# Minibinder side chains across a hydrophobic helix and an aromatic strand of a peptidase S26 domain

## The site and the starting contacts

A strand phenylalanine gives this site its character: its aromatic ring lies between a long hydrophobic helix and a loop rich in polar and aromatic groups, and both helices of the binder reach it. The target is a peptidase S26 domain-containing protein from *Pseudomonas*, and the binder is a 72-residue minibinder. Structures and binding effects alike are computed estimates from models, and no experiment has tested them.

Target sequence: MRRFDRIVNKKESWGRFTVKMALTTALIVGSGAMFFSRFTFAYDPQQVISIKGYSFYLIDRGDKSMEKGKLYAFHPKVIPGIYTPEHRLVKYLRGVPSDQVEINLKEQVKVNGEIVAVGLVHADKLGRSRSSFIGKGTLGPNAYWFMGDAPLSFDSRYWGTVTKEQIIGRSYPLF

Starting binder sequence: GLAKLLADMYDIVVTEFKKYAEEQKKNPSPAAKTPGGIPVAPELQLKIFFKLLDKVWEFLLEEHEKQNKEHN

Backbone model:
Amino acid sequence: MRRFDRIVNKKESWGRFTVKMALTTALIVGSGAMFFSRFTFAYDPQQVISIKGYSFYLIDRGDKSMEKGKLYAFHPKVIPGIYTPEHRLVKYLRGVPSDQVEINLKEQVKVNGEIVAVGLVHADKLGRSRSSFIGKGTLGPNAYWFMGDAPLSFDSRYWGTVTKEQIIGRSYPLF
Amino acid sequence: GLAKLLADMYDIVVTEFKKYAEEQKKNPSPAAKTPGGIPVAPELQLKIFFKLLDKVWEFLLEEHEKQNKEHN
Repeated sequence: MRRFDRIVNKKESWGRFTVKMALTTALIVGSGAMFFSRFTFAYDPQQVISIKGYSFYLIDRGDKSMEKGKLYAFHPKVIPGIYTPEHRLVKYLRGVPSDQVEINLKEQVKVNGEIVAVGLVHADKLGRSRSSFIGKGTLGPNAYWFMGDAPLSFDSRYWGTVTKEQIIGRSYPLF
Repeated sequence: GLAKLLADMYDIVVTEFKKYAEEQKKNPSPAAKTPGGIPVAPELQLKIFFKLLDKVWEFLLEEHEKQNKEHN
């Protein structure tokens, strides 16, 4: 037997093992607290599909950069019977202040002339005519336009804009 | 080894997310029935955290026992 192996292989006392376990626990708890101070997980059960193929998201509460084409989590405005202040949505940011938004007779949702969605499938389920959503406007200074990428997404085409105060953070699809 | 520990921790995370999704299909929360609503799942985060902590503790115990047995 080599001398090095005997030195390395001394039995670990219960006192030393207990201290090692306590320090490891403190490190893990501290690291977890730091991580969850900024990040959180969210789950979309996909009963009304908003984002295709993803149910779990990581939300970075420290990133409210508001870059078009990115996913953000936000609290929707209260809509009696539909949304409460506790609700959270994850959708693509498709319009920012000064962008022009149009919904036309072909049911195309356009932002600055670019089609970002087609269809008003929830109009019938909401008891509203599809024509009641037709219109054109320019997004105000604190107005953001959010869209899902699925046909059944219930998004800004029906309930309008989101303000920056409603934003929870940048979101990343996981699986 | 350490590589195995990290792989096991990853598997725990994926497994717990999948279990949570299946339970939500059986017993949907009220928030899940609202168009586009995304329920908060703080209990999932805590469960994953403690399972990861338990796996690290298991690894340390195994290394402790292995160190003591290699010198019979």

The phenylalanine is the target's F41. In the starting design, binder F17 on helix 1 rests against it and against the target's F56 and F175. Binder helix 2 runs along the target helix that contains F17, M21, T25 and I28, using L61, W57, L53 and F49. The binder loop between the two helices crosses the target strand A42–D44 and the segment H87–V90. This design is the first reference.

## Helix 2 and the loop that leads into it

The first mutant combines the substitutions A31L, L53V and L61M. In the reference, A31 only grazes the target's H87, L53 sits on T25 and I28, and L61 covers the target's F17. Predicted affinity is essentially unchanged, and the reference stays. L31 now rests on H87 and M61 reaches M21 as well as F17, while V53 makes only marginal contact with I28 and V29. The shorter valine probably gives back what the larger side chains add.

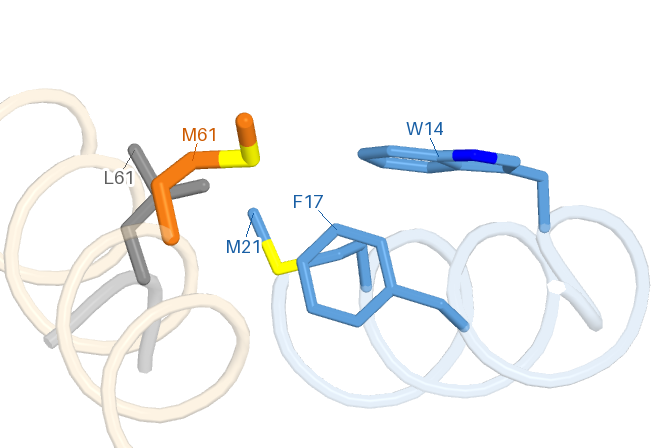
Close-up of L61M with the target's W14, F17 and M21; the old side chain is gray, the new one orange and the target's residues blue. These views use one predicted model apiece and draw its polar contacts as dashes; a bond that most other predictions lack is treated as absent in the text.

The next mutant carries V40I, Q45N and F49Y. V40 lies on the target's R88, the side chain of Q45 hydrogen-bonds to T40 and to the backbone of F41, and F49 covers I28 and V29. Computed binding stays level, so none of the three is kept. I40 spreads over T40, I59 and R88, N45 keeps only the T40 bond, and Y49 moves to G32 and F36, with a hydrogen bond to the backbone of G32. Polar and nonpolar contacts are exchanged here, plausibly with little net effect.

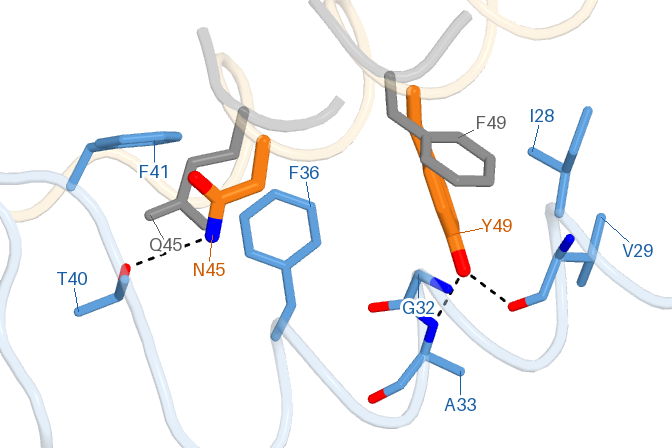
Close-up of F49Y and Q45N with the target's I28, V29, G32, A33, F36, T40 and F41.

One substitution, G37V, makes up the following mutant. G37 is in the binder loop, just touching the target around D44, P45 and R88. Predicted affinity is higher, and V37 enters the reference. It now contacts A42, Y43, D44, Y57, R88 and V90 and pairs backbone to backbone with R88, a bond that I38 made before; I38 pairs with Y43 instead. Since nothing else changes, the gain belongs to this substitution, probably because valine supplies a nonpolar side chain that glycine lacks.

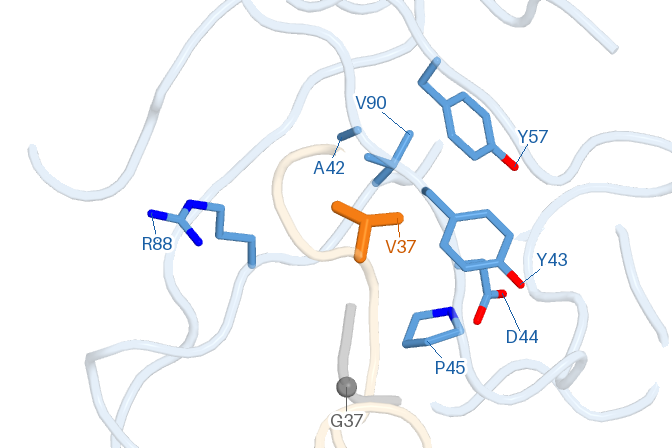
Close-up of G37V with the target's A42, Y43, D44, P45, Y57, R88 and V90, the old binder laid onto the new pose.

K25N, W57L and L61Y come together in the next mutant. K25 lies close to the target's Q47 without a firm contact, W57 covers M21 and hydrogen-bonds to T25, and L61 rests on the target's F17. Computed binding hardly moves, and the reference is retained. L57 keeps M21 but cannot form the T25 bond, whereas Y61 adds W14 to F17. The extra aromatic contact may offset the lost hydrogen bond, though the three changes cannot be separated.

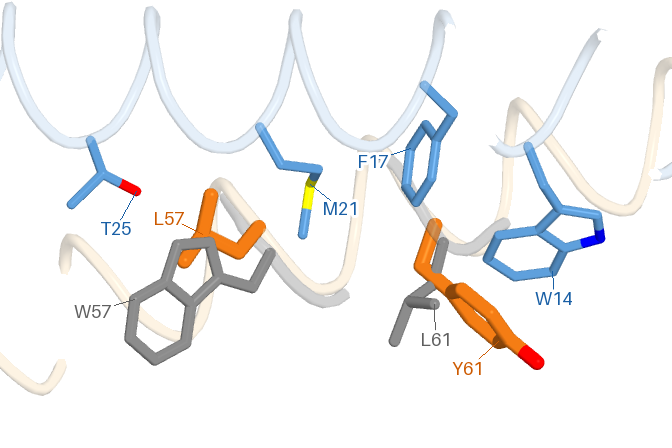
Close-up of W57L and L61Y with the target's W14, F17, M21 and T25.

## The loop across the strand

The next mutant joins K33H and I38F in the loop to L61S on helix 2. The backbone of K33 hydrogen-bonds to the target's Q46, I38 pairs with the backbone of Y43 and leans on P45, and L61 covers the target's F17. The combination is computed to be unfavorable, and the reference stands. F38 keeps both contacts of I38, but H33 holds nothing steadily and S61 scarcely meets F17. A small, polar serine probably covers an aromatic ring less well than leucine, but the blame cannot be assigned to one change.

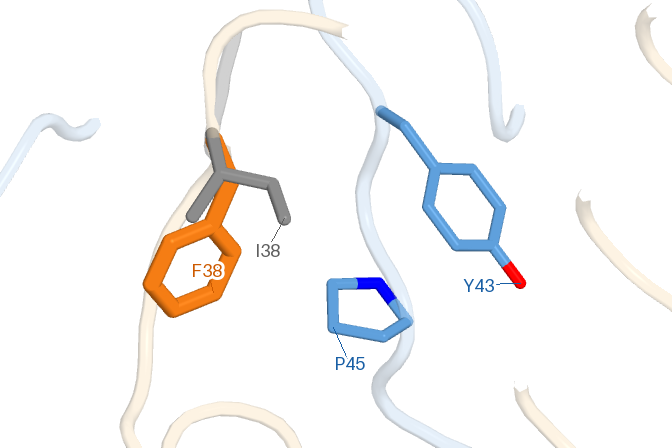
Close-up of I38F with the target's Y43 and P45.

A32Q is tested alone. A32 rests on the target's P45, and its backbone hydrogen-bonds to Q46. Predicted affinity shows no real change, so alanine remains. Q32 still meets P45, but the backbone bond to Q46 is gone. The contacts do not show what makes up for that loss.

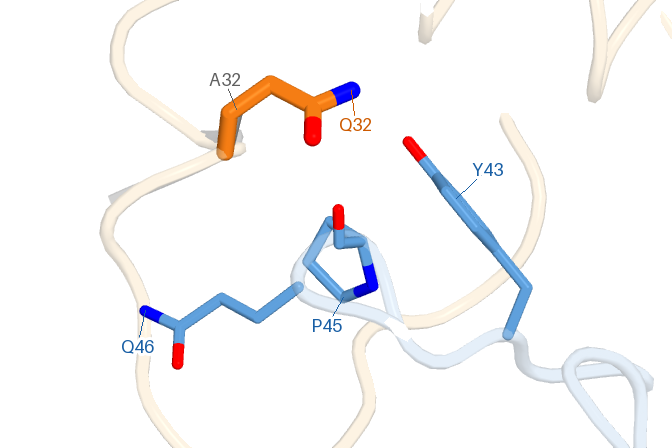
Close-up of A32Q with the target's Y43, P45 and Q46.

## The polar edge of the target helix and the strand tyrosine

The following mutant has I48V, D54G and L60Q, all on helix 2. I48 and D54 make no lasting contact with the target; L60 lies against M21 and T24. Predicted affinity increases, and V48, G54 and Q60 join the reference. Q60 keeps M21 and T24, reaches the target's F17, and adds a side-chain hydrogen bond to T24. An amide that can bond to a threonine while still covering its neighbors is a reasonable explanation, but the other two substitutions may contribute.

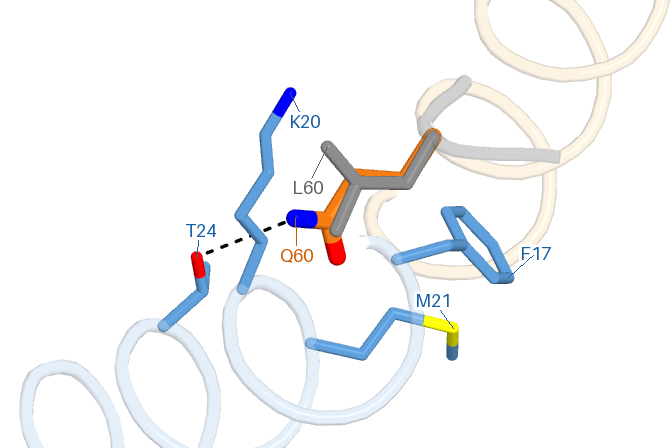
Close-up of L60Q with the target's F17, K20, M21 and T24.

Y20W, T34L and A41S form the next mutant. Y20 on helix 1 lies on the target's Y43 and F56, T34 in the loop touches H87, and A41 has no firm target contact. Computed binding goes up, and all three substitutions are carried forward. Yet W20 and L34 meet the same residues as before, S41 still meets none, and a few polar contacts elsewhere disappear. The contact pattern therefore does not explain the gain; larger nonpolar side chains at 20 and 34 are one possibility.

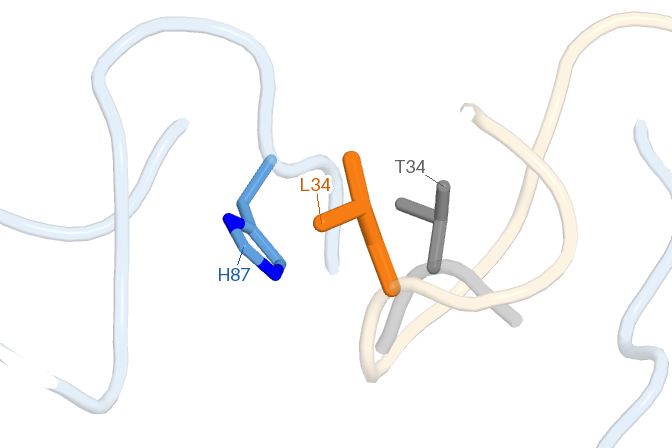
Close-up of T34L with the target's H87.

## The helix 1 phenylalanine and its surroundings

Four substitutions, F17R, V40I, L53I and L61F, define the next mutant. Binder F17 contacts the target's F41, F56 and F175; V40 pairs with the backbone of F41 and lies near A42 and F56; L53 covers T25 and I28; L61 rests on the target's F17. Computed binding goes down sharply, and the reference is unchanged. R17 leaves all three phenylalanines for P45, S55 and the backbone of Q46. I40 keeps the backbone pairing, I53 loses I28, and F61 gains W14 and M21. Placing a charge where an aromatic ring met other rings is the likeliest cost, although four changes are mixed.

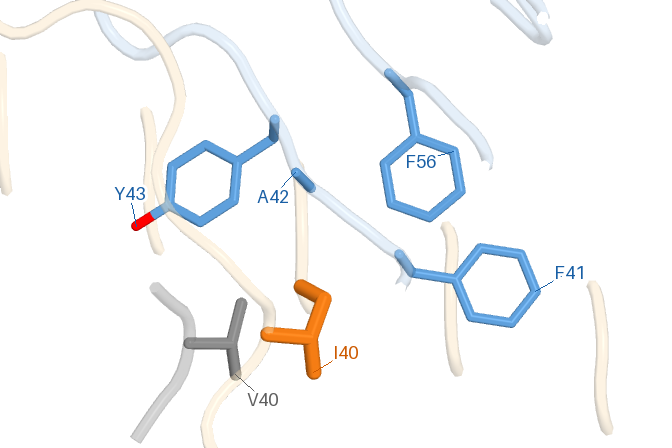
Close-up of V40I with the target's F41, A42, Y43 and F56.

The same phenylalanine changes again in a mutant with V13N, F17K, L34F and L53G. V13 comes near the target's F175 without firm contact, binder F17 meets the three phenylalanines, L34 touches H87, and L53 covers T25 and I28. Predicted affinity is far lower, and the reference stays in place. The binder shifts on the target: K17 turns to Y43, P45 and S55, N13 meets F56 and F175, and G53 hardly reaches I28. F34, by contrast, lies among I82, Y83, H122, K125 and F154. The charge at 17 again replaces aromatic contact, but the loss of the side chain at 53 could matter as much.

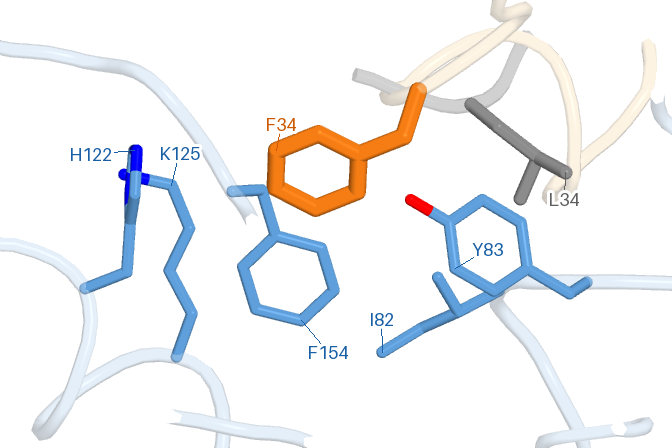
Close-up of L34F with the target's I82, Y83, H122, K125 and F154, the old binder laid onto the new pose.

## The helix flanks and the end of helix 2

S29T, E65K and Q67H are combined next. None of the three original residues holds a steady target contact. Predicted affinity remains about where it was, and the reference is kept. H67 gains a hydrogen bond to the backbone of the target's K10, while T29 and K65 still touch nothing firmly. A single polar bond at the edge probably adds little.

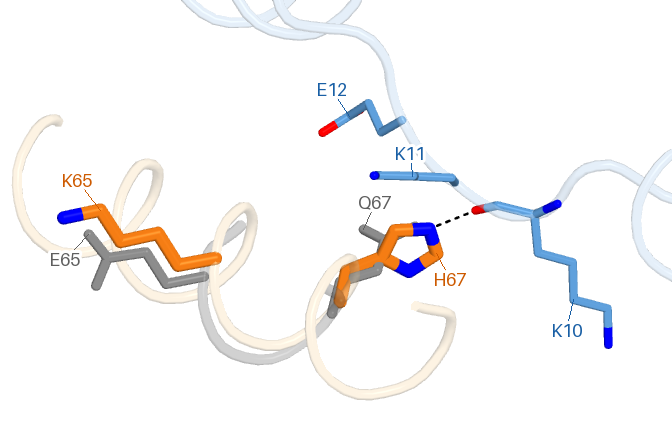
Close-up of Q67H and E65K with the target's K10, K11 and E12.

K19A stands alone in the next mutant. K19, on helix 1, has no lasting contact with the target. Computed binding is unaltered within what the prediction can distinguish, and K19 stays. A19 also touches nothing; the only difference is that V37 loses Y57. A position away from the target would be expected to have little direct effect.

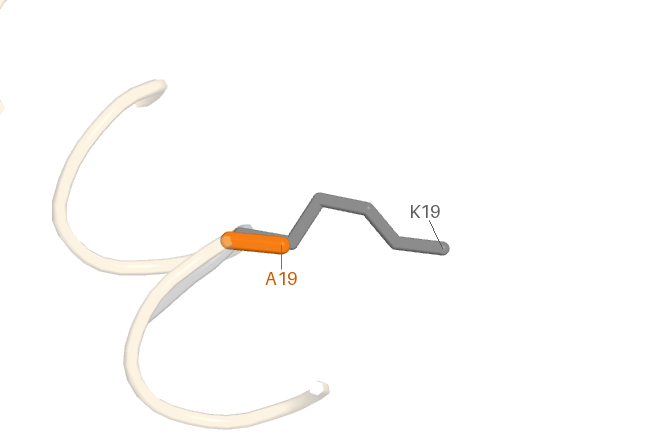
Close-up of K19A, where no target residue is close enough to be drawn.

E16D is likewise a lone substitution on helix 1, at a residue without firm target contact. Predicted affinity is again level, and the glutamate remains. D16 makes no contact either, while N68 gains K11 and V37 loses Y57. The charge is conserved and faces no partner, which fits the small response.

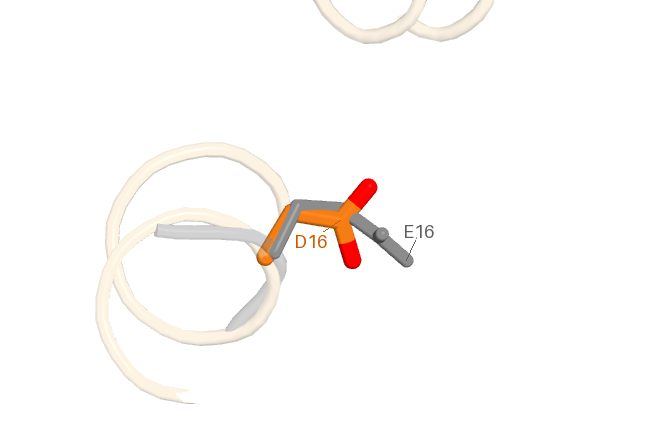
Close-up of E16D, where no target residue is close enough to be drawn.

## The loop pocket and the helix 2 face

The next mutant brings M9Q, K19A, L34F and L44E together. M9, K19 and L44 have no steady target contacts, and L34 touches H87. The set is computed to be favorable, and all four substitutions enter the reference. Q9, A19 and E44 remain without contacts, but F34 now meets V48, I82, Y83, H122, K125 and F154. This broad aromatic contact is the most visible candidate for the gain. K19A alone left the prediction level, but M9Q and L44E have not been separated from L34F.

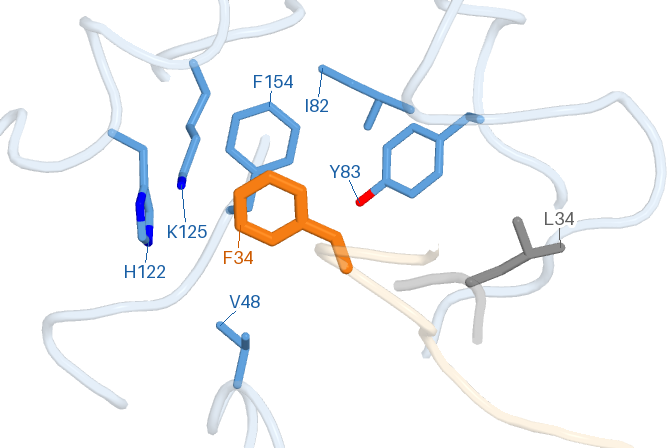
Close-up of L34F with the target's V48, I82, Y83, H122, K125 and F154, the old binder laid onto the new pose.

I38Y, F49V and Q60M follow in one mutant. I38 pairs with the backbone of Y43 and leans on P45; F49 covers I28, V29, G32 and F36; Q60 lies over the target's F17, M21 and T24 and hydrogen-bonds to T24. Predicted affinity decreases greatly, and the reference holds. Y38 preserves its contacts, V49 keeps only a trace of F36, and M60 gains K20 but loses the T24 bond. Valine is probably too small to cover the surface under F49, though F34 also loses several contacts and the causes overlap.

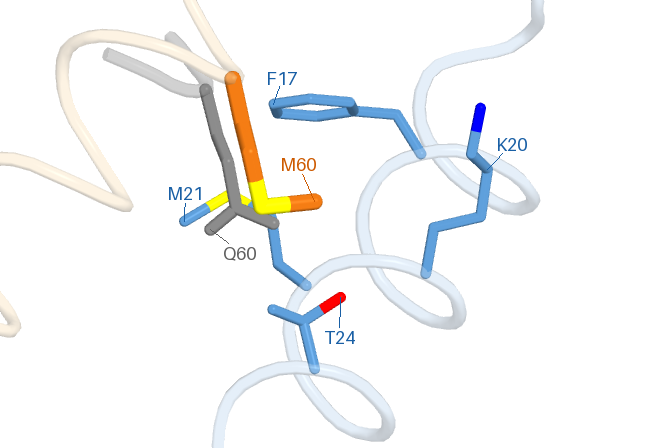
Close-up of Q60M with the target's F17, K20, M21 and T24.

In the mutant with F49H, L61K and Q67E, F49 starts from the same four contacts, L61 rests on the target's F17, and the side chain of Q67 hydrogen-bonds to the backbone of K10. Computed binding drops by a large margin, so the reference is again retained. H49 keeps only I28, K61 still meets F17, and E67 forms a salt bridge with the target's K20. That new ion pair evidently does not compensate in the prediction, perhaps because polar groups now occupy a largely nonpolar face.

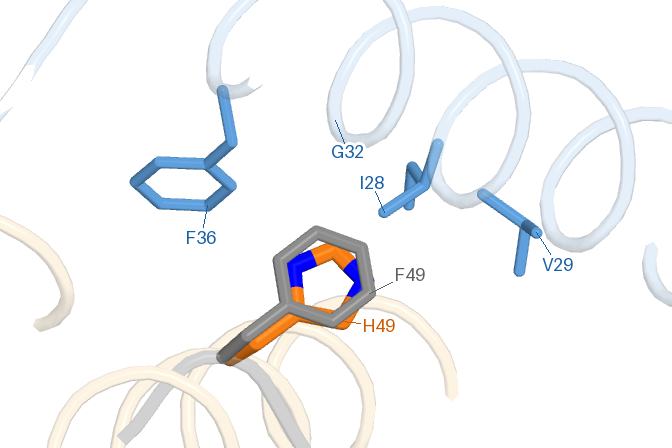
Close-up of F49H with the target's I28, V29, G32 and F36.

## The assembled interface

The best design overall is the reference set by the mutant with M9Q, K19A, L34F and L44E, which also carries V37, V48, G54, Q60, W20 and S41. Its predicted affinity is far higher than that of the starting design, and its modeled interface is confident.

Final binder sequence: GLAKLLADQYDIVVTEFKAWAEEQKKNPSPAAKFPGVIPVSPEEQLKVFFKLLGKVWEFQLEEHEKQNKEHN

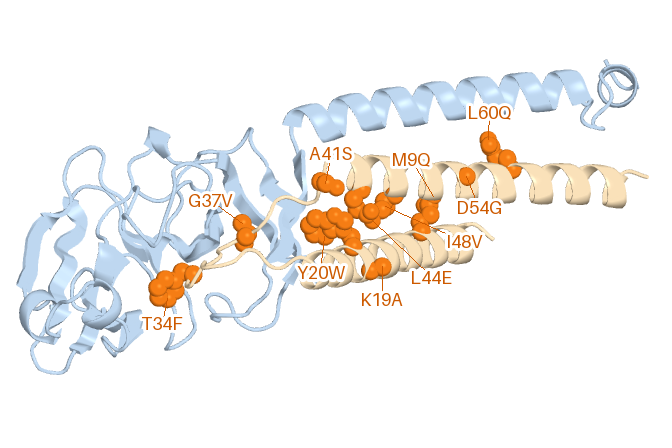
The whole final complex, with the target pale blue, the binder pale orange and the side chains that differ from the start shown as orange spheres.

## What this target wants from a binder

The predictions favor a nonpolar binder core with a few well-placed polar groups. Position 17 appears to need an aromatic side chain against the target's F41, F56 and F175: both mutants with a positive charge there fall far behind, although both also alter L53. Along the target helix, position 49 calls for a broad aromatic residue over I28, V29, G32 and F36. Tyrosine is tolerated there alongside Q45N, while valine and histidine appear only in much weaker combinations.

In the loop, valine at 37 is the best-supported choice, since it was tested alone. Phenylalanine at 34 suits the pocket formed by V48, I82, Y83, H122, K125 and F154, but it helps only in a mutant that keeps F17 and L53. Position 60 favors glutamine, which covers the target's F17 and M21 while bonding to T24; its support comes from combined substitutions. Position 61 accepts methionine or tyrosine in level combinations, whereas serine, lysine and even phenylalanine occur in weaker ones.

The main things to avoid are charge at 17, small or polar replacements at 49, and reliance on a new salt bridge at the edge to repay lost nonpolar contact. Positions 16 and 19 touch nothing, and the single substitutions tried there leave the prediction level, so they offer freedom for other design needs.